An exposed protein strand poses a double chemical problem: its backbone needs hydrogen-bond partners, while the greasy side chains beside it need shelter from water. Such a site lies on a putative cupredoxin-like copper-binding protein from Allobranchiibius, of which this sequence may be one domain: MTFTPGTYTFDVKNGGSATHALKIVGPGVDKSTSDIAAGKSATLTVTLKAGTYDVNCPVANHKMLGMDVKIKVA

The binder is a 121-residue nanobody, numbered sequentially rather than by an antibody scheme, and it starts as: QVQLQESGGGLEQPGGSLRLSCATSGVKFGEFSVGWYRQAPGKQRELVATFVSVAVIAYADFVEGRFTISRDNAKNTVYLQMNGLRPEDTAVYYCHAARRGELLLLTAGYWGQGTQVTVSS

Modelled complex:
């Protein structure tokens, strides 16, 4: 999926039964939410520039639904 | 085959509200990211809001909490609720769908025809 460069707020909802977090890593960005308890939400605001970003859950072995993706910014 | 059809645009006053709809067909929610872009005259098309995945939504900072993306799986429809409209929100709003997890061509995504949103000054 392709984003345009800019500042974005990522809203994450933990719909599972385990604690999770969202981490975004790429050019100029290495940020993570605090732990997100089951049924709770968190946000992460980052400025994205051209390149590729990894969006994943650093707490679990990638079992959190829909949280292991790559974003291309152009 | 993927088809996207936007509706719900129109003319509004500053501070007003609109709800945009994107009716989808051929789009599997677990396989596609669906979102909204906009393009004002003379400007590049820019991301407004998108489902990054089933659990993650991204909003551009200019949204400032005024817009909310949502979906209705039974109707295969994605919405953009737009509140607190401003003249600078005037643009054609496009629905976009792209498969997740593939580094294919930049043109791998699918676009709707667009719906015009005009906010008077």
């Amino acid at each position: 999926m392709t984003f345009t460069p800019g500042t974005y707020t990522f809203d994450v909802k933990n719909g599972g039964s385990a604690t999770h977090a969202l981490k975004i890593v790429g050019p100029g960005v290495d940020k993570s939410t605090s732990d997100i308890a089951a049924g709770k939400s968190a946000t992460l605001t980052v400025t994205l520039k051209a390149g590729t970003y990894d969006v994943n859950c650093p707490v679990a072995n990638h079992k959190m639904l829909g949280m292991d993706v790559k974003i291309k910014v152009a | 085959q993927v088809q996207l059809q936007e509706s719900g645009g129109g003319l509004e006053q500053p501070g007003g509200s609109l709800r945009l709809s994107c009716a989808t067909s051929g789009v599997k929610f677990g396989e596609f990211s669906v979102g909204w872009y906009r393009q004002a005259p003379g400007k590049q098309r820019e991301l407004v809001a998108t489902f990054v995945s089933v659990a993650v939504i991204a909003y551009a900072d200019f949204v400032e909490g005024r817009f909310t993306i949502s979906r209705d799986n039974a109707k295969n429809t994605v919405y953009l609720q737009m509140n607190g409209l401003r003249p600078e929100d005037t643009a054609v709003y496009y629905c976009h769908a792209a498969r997740r997890g593939e580094l294919l061509l930049l043109t791998a995504g699918y676009w709707g025809q667009g719906t015009q949103v005009t906010v008077s000054s």

Nothing here is measured in a lab; both the structures and the effects of changes are computed predictions.

At the start, the binder's CDR2 and adjoining framework run alongside a target strand. Binder Ala55, Ile57, Tyr59 and Asp61 make backbone hydrogen bonds with target Lys13, Asp11, Thr9 and Thr7, respectively, while binder Val52, Val56 and Ala58 meet a hydrophobic patch around target Phe10. Each mutant is built on, and compared with, the best design so far, called the baseline. Changes always refer to the binder.

The first mutant combines Ser53Pro in CDR2 with Leu106Ile in CDR3, and its predicted affinity declines relative to the baseline. Ser53 donates a hydrogen bond to the backbone of target Gly66, which proline cannot do, whereas Leu106 only grazes target Thr2. The mutant has no reliable modelled pose, so blaming the lost bond is an inference.

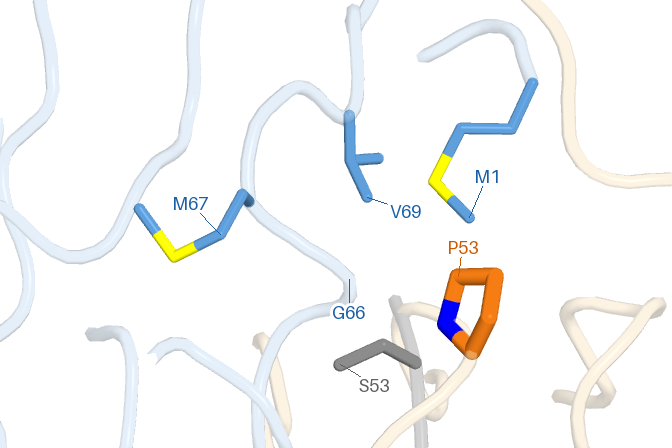
Ser53Pro near target Met1, Gly66, Met67 and Val69, with the old side chain gray, the new one orange and target residues blue. These views use one predicted model apiece and draw its polar contacts as dashes; the text goes by what most predictions agree on, which may be fewer bonds.

For Ala55Tyr with Val56Lys, the expected effect on affinity is strongly detrimental. In the baseline, Ala55 pairs with the backbone of target Lys13, and Val56 nestles against target Phe10, Val12 and Leu22. No dependable pose emerges. Burying a charge among those nonpolar groups would be costly, and the bulky tyrosine may add crowding.

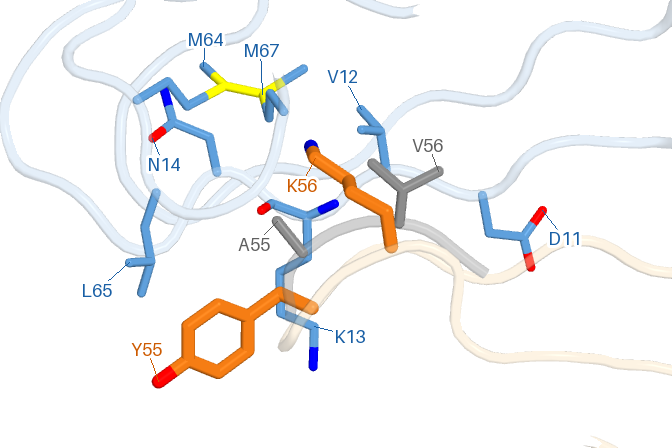
Val56Lys and Ala55Tyr laid onto the baseline's pose, near target Val12, Lys13, Leu65 and Met67.

Val56Tyr with Arg100Trp is predicted to be highly unfavorable for binding. Arg100, in CDR3, merely brushes target Val69, so Val56 has more to lose. Its hydrophobic niche may be too small for a hydroxyl-tipped ring, though the mutant's placement is too uncertain to show this.

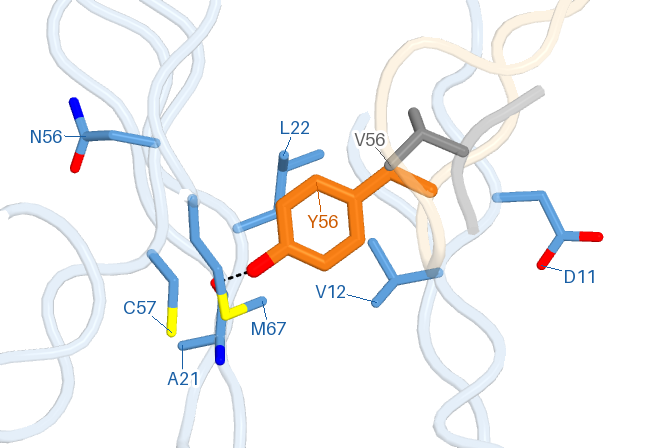
Val56Tyr with target Val12, Ala21, Leu22 and Met67.

Incorporating Ser33Gly and Ile57Pro is expected to reduce affinity sharply, and the complex cannot be modelled with confidence. Glycine removes the CDR1 side chain that rests on target Met1. Proline lacks an amide hydrogen and constrains the backbone, so it probably disrupts the pairing of position 57 with target Asp11.

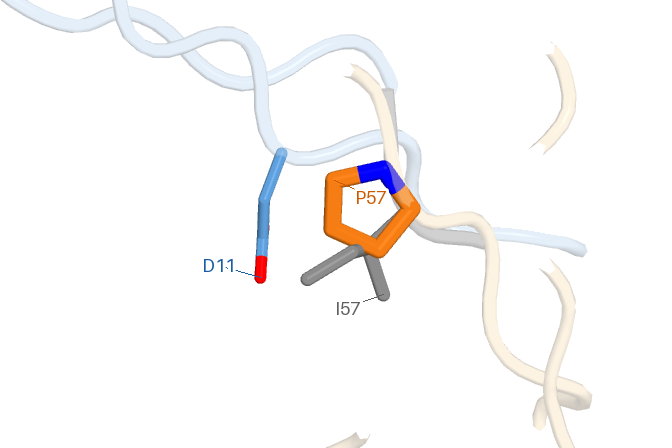
Ile57Pro beside target Asp11.

With Ile57Asn and Leu103Ser, the interface is predicted to bind better. Asn57 keeps the backbone bond to target Asp11. In CDR3, Leu103 has no consistent target contact, and the serine only skims target Lys72. These contacts do not explain the gain, or say which change supplies it. Both enter the baseline.

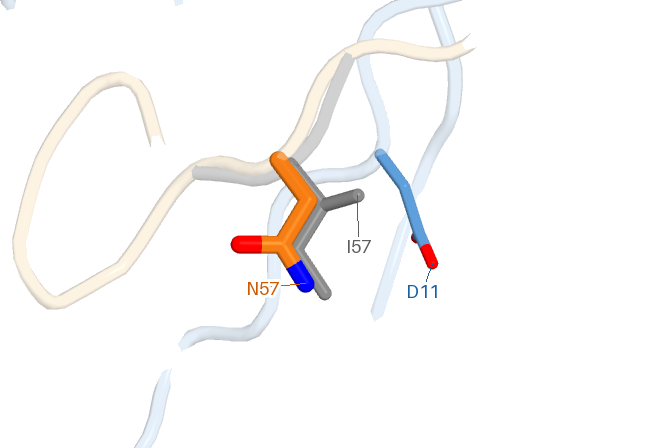
Ile57Asn beside target Asp11.

Owing to Phe51Trp and Val52Ile, the modelled complex weakens. Either aromatic residue at 51 scarcely reaches target Met1. Ile52 keeps valine's contacts with target Met1 and Phe10 and adds target Phe3 and Val55, but binder Ser33 loses Met1. Touching more residues need not mean fitting better: either larger side chain could be displacing its neighbors.

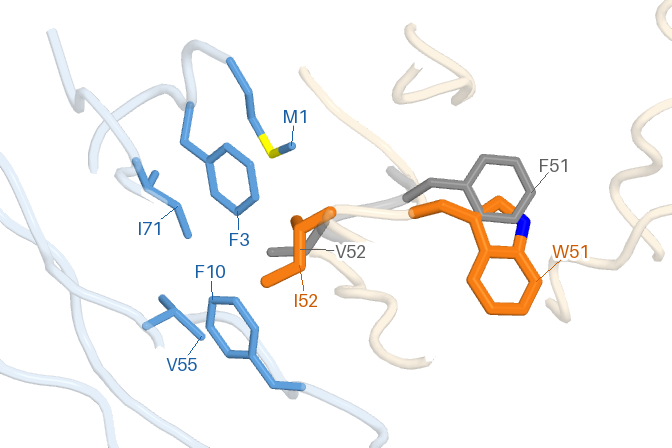
Val52Ile and Phe51Trp with target Met1, Phe3, Phe10, Val55 and Ile71.

In silico, the affinity of the Ser33Val and Ala58Pro mutant falls far below the baseline's, with no trustworthy pose. Ala58 tucks its methyl group against target Phe3 and Phe10, between residues that pair with the target's backbone. Proline plausibly distorts this stretch, although an effect of valine beside target Met1 cannot be excluded.

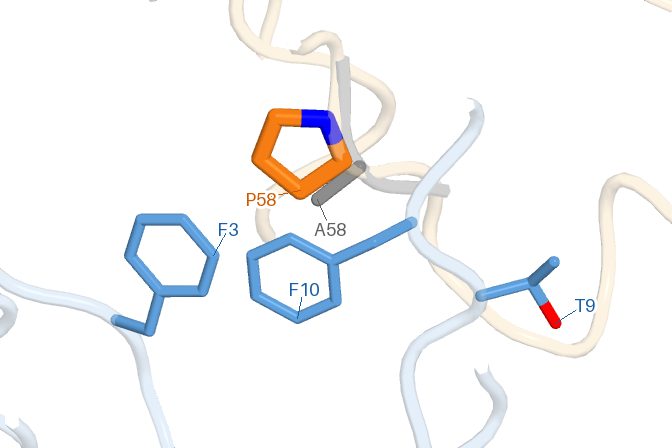
Ala58Pro with target Phe3, Thr9 and Phe10.

The computed effect of Val56Arg with Tyr59Ile is severely detrimental. Arginine brings a long, charged side chain to the nonpolar niche of target Phe10, Val12 and Leu22. Isoleucine could keep Tyr59's backbone bond to target Thr9, but removes the ring lying against target Asp11. Without a credible pose, both explanations remain tentative.

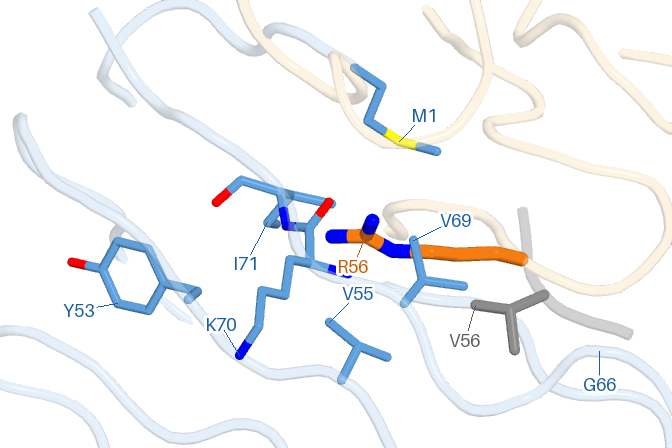
Val56Arg laid onto the baseline's pose, with target Met1, Val55, Gly66, Val69 and Ile71.

Ser53Leu with Val54Leu is unfavorable for predicted binding. Leu53 trades the hydrogen bond to target Gly66 for contact with target Met67 and Val69, and Leu54 loses valine's hold on target Leu65. Elsewhere, binder Val52 gains target Val55 and binder Arg100 gains target Val69, while binder Val56 leaves target Phe10. The new contacts apparently fail to repay those lost.

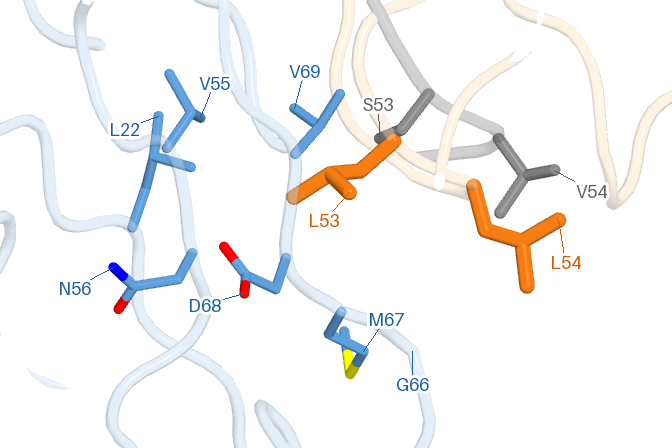
Ser53Leu and Val54Leu with target Gly66, Met67, Asp68 and Val69.

Introducing Val52Ser and Ala55Val is predicted to cut affinity greatly, leaving the binding mode unresolved. Serine puts a small polar group where Val52 covers target Met1 and Phe10, probably leaving that patch poorly filled. The branched valine at 55 might also disturb the backbone pairing with target Lys13.

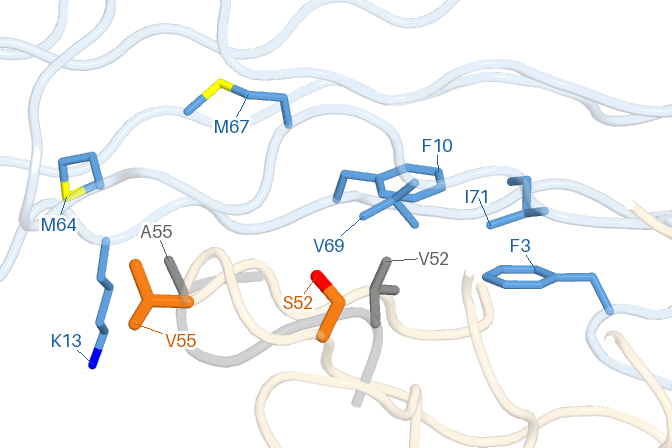
Ala55Val and Val52Ser with target Phe3, Phe10, Lys13 and Met67.

For the Ser33Arg and Ala55Gly mutant, the modelled interface binds about as well as the baseline's. Arg33 still leans on target Met1, and Gly55 still bonds to target Lys13, an interaction that needs no side chain. Binder Val56 slips off target Phe10 without evident net cost. Neither change is carried forward.

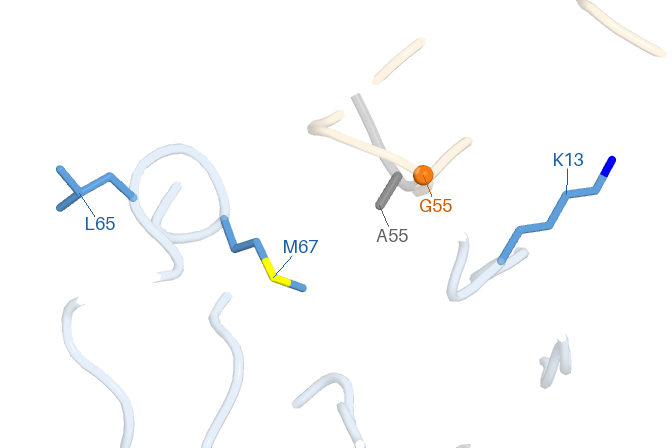
Ala55Gly with target Lys13, Leu65 and Met67.

With Ala55Gly and Val56Asn, the predicted complex weakens greatly. Gly55 again keeps its bond to target Lys13, but Asn56 retains only target Leu22, giving up Phe10 and Val12. Because the previous mutant tolerates Gly55, asparagine is the likelier cause. It is close to valine in size, which suggests that polarity itself is unwelcome here.

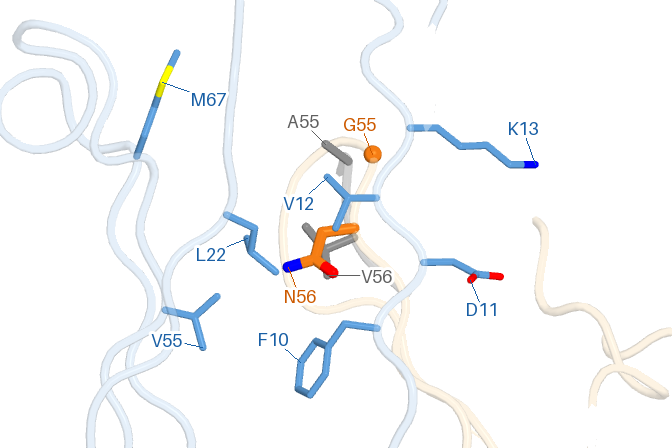
Val56Asn and Ala55Gly with target Phe10, Val12, Lys13 and Leu22.

The computed affinity of the Asn57His and Tyr59Arg mutant is on par with the baseline's. Both backbone bonds survive. His57 adds a hydrogen bond and close contact with target Asp11, while Arg59 replaces tyrosine's contact there with a salt bridge and rests on target Thr9. Such polar pairs may gain little because they compete with water. The baseline stands.

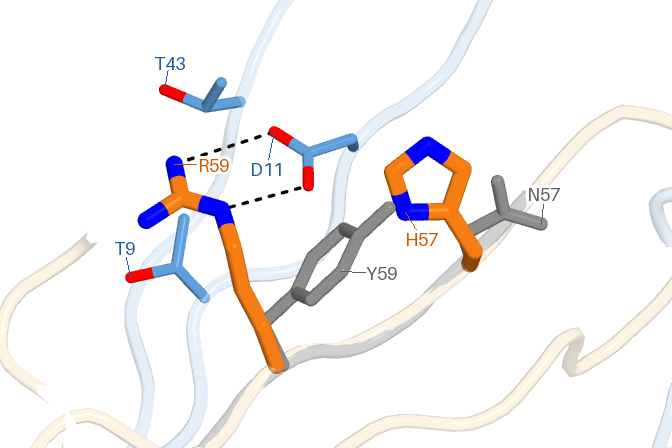
Tyr59Arg and Asn57His with target Thr9, Asp11 and Thr43.

The expected effect of Val52Leu with Leu104Gly is beneficial. Leu52 exchanges target Met1 for Phe3, Val69 and Ile71 while keeping Phe10. Gly104 gives up leucine's contact with target Lys72 and forms a backbone hydrogen bond with target Lys70. Binder Tyr37 and His96 also gain target Met1, and binder Arg100 gains target Val69. Leucine's reach and glycine's flexibility could each help, and both join the baseline.

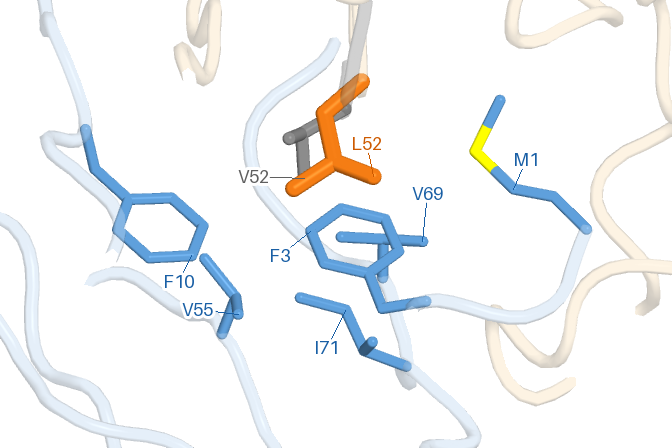
Val52Leu with target Met1, Phe3, Phe10, Val69 and Ile71.

Asn57Ile with Leu106Phe is predicted to be favorable for binding. The restored isoleucine keeps the bond to target Asp11, and Phe106, like leucine, sits against target Met1 and Val69. Binder Leu52 swaps target Val69 for Met1, while binder Tyr37 and Val56 lose their packing against target Met1 and Phe10, respectively. The contacts offer no clear explanation, though isoleucine suits strands and a ring may cover more surface. Both changes are kept.

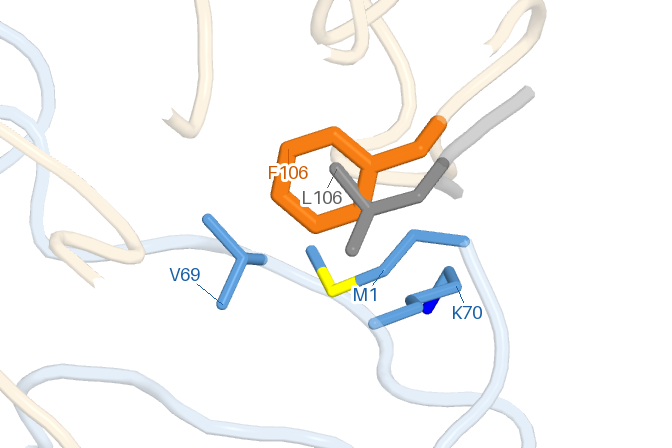
Leu106Phe with target Met1, Val69 and Lys70.

Incorporating Ser53Gly and Ala58Thr is expected to lower affinity substantially. Gly53 loses the hydrogen bond and hardly meets target Gly66. Thr58 adds target Tyr8 to alanine's Phe3 and Phe10, but binder Leu52 loses target Phe3 and Ile71. The larger threonine may wedge the surfaces apart just as the serine's anchor disappears.

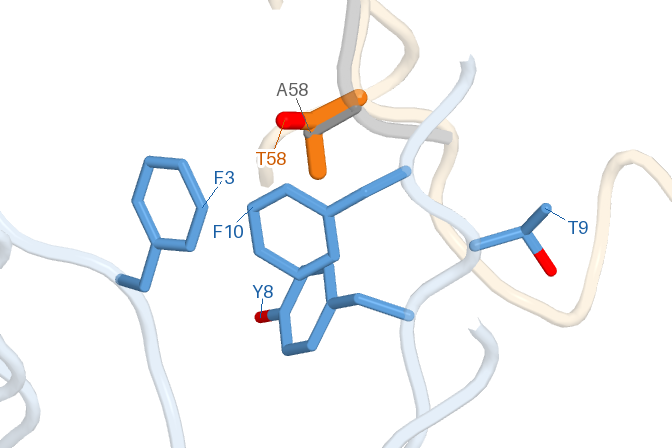
Ala58Thr with target Phe3, Tyr8, Thr9 and Phe10.

With the reversions Leu52Val and Phe106Leu, the interface is predicted to bind worse. Val52 keeps target Phe10 and picks up Val69, but abandons Met1, Phe3 and Ile71. Leu106 has the same partners as phenylalanine, and binder Thr50 gains target Met1. The result supports the larger pair without separating them, though the contact losses lie at 52.

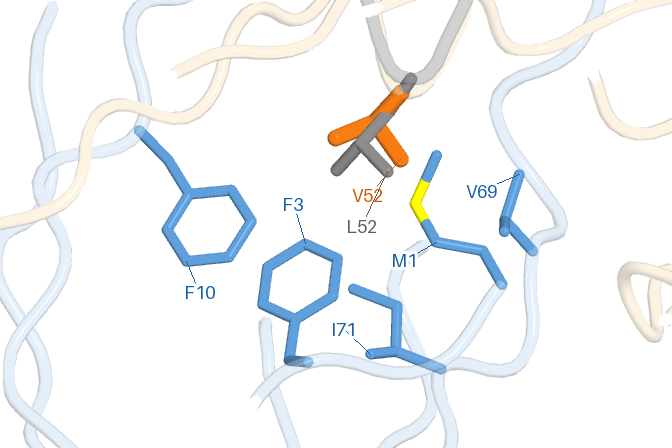
Leu52Val with target Met1, Phe3, Phe10, Val69 and Ile71.

Owing to Ser53Asp and Ile57Leu, the complex weakens in the prediction. Leu57 preserves the backbone bond to target Asp11 and adds side-chain contact with it. Asp53 loses the bond to target Gly66 and only glances off target Leu65 and Met67. A carboxylate cannot donate a hydrogen bond as serine's hydroxyl does, making this the more likely liability.

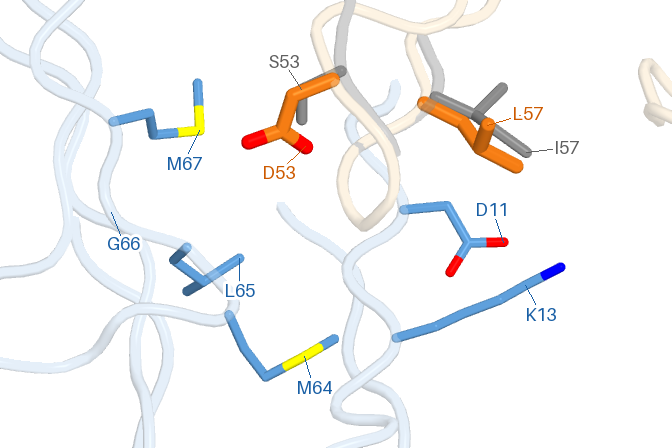
Ile57Leu and Ser53Asp with target Asp11, Leu65, Gly66 and Met67.

The best design overall carries Val52Leu, Leu103Ser, Leu104Gly and Leu106Phe, with position 57 back at isoleucine. Its interface is confidently modelled, and it is predicted to bind far better than the starting nanobody: QVQLQESGGGLEQPGGSLRLSCATSGVKFGEFSVGWYRQAPGKQRELVATFLSVAVIAYADFVEGRFTISRDNAKNTVYLQMNGLRPEDTAVYYCHAARRGESGLFTAGYWGQGTQVTVSS

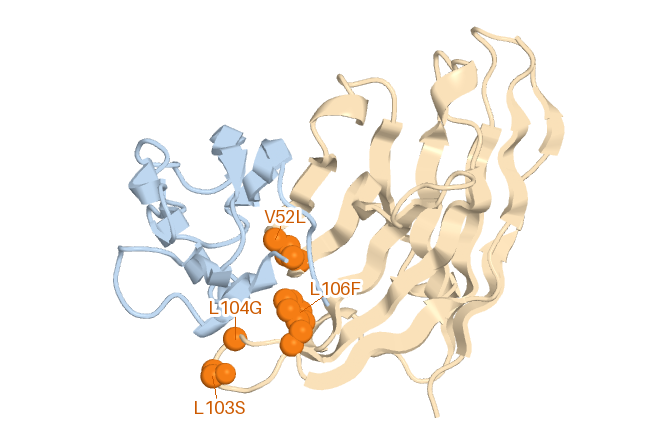
The whole final complex, with the target pale blue, the binder pale orange and side chains that differ from the start as orange spheres.

Since every mutant carries paired changes, preferences at single positions remain inferences. The predictions favor a binder that pairs with the target strand from Thr7 to Lys13 through the backbones of positions 55, 57, 59 and 61. Side chains have some latitude here, with alanine or glycine at 55, isoleucine, asparagine or histidine at 57, and tyrosine or arginine at 59. Extra polar bonds to target Asp11 bring no evident gain.

The hydrophobic patch appears more selective. The predictions favor binder Leu52 against target Met1, Phe3, Phe10 and Ile71, a compact nonpolar Val56 by target Leu22, and a small Ala58 over target Phe3 and Phe10. They also favor binder Ser53 bonding to target Gly66 and, in CDR3, Gly104 pairing with target Lys70 and Phe106 covering target Met1 and Val69. They argue against proline in the pairing strand, polar, charged or bulky residues at 56, a small polar residue at 52, extra bulk at 58, and giving up the hydrogen-bond donor at 53.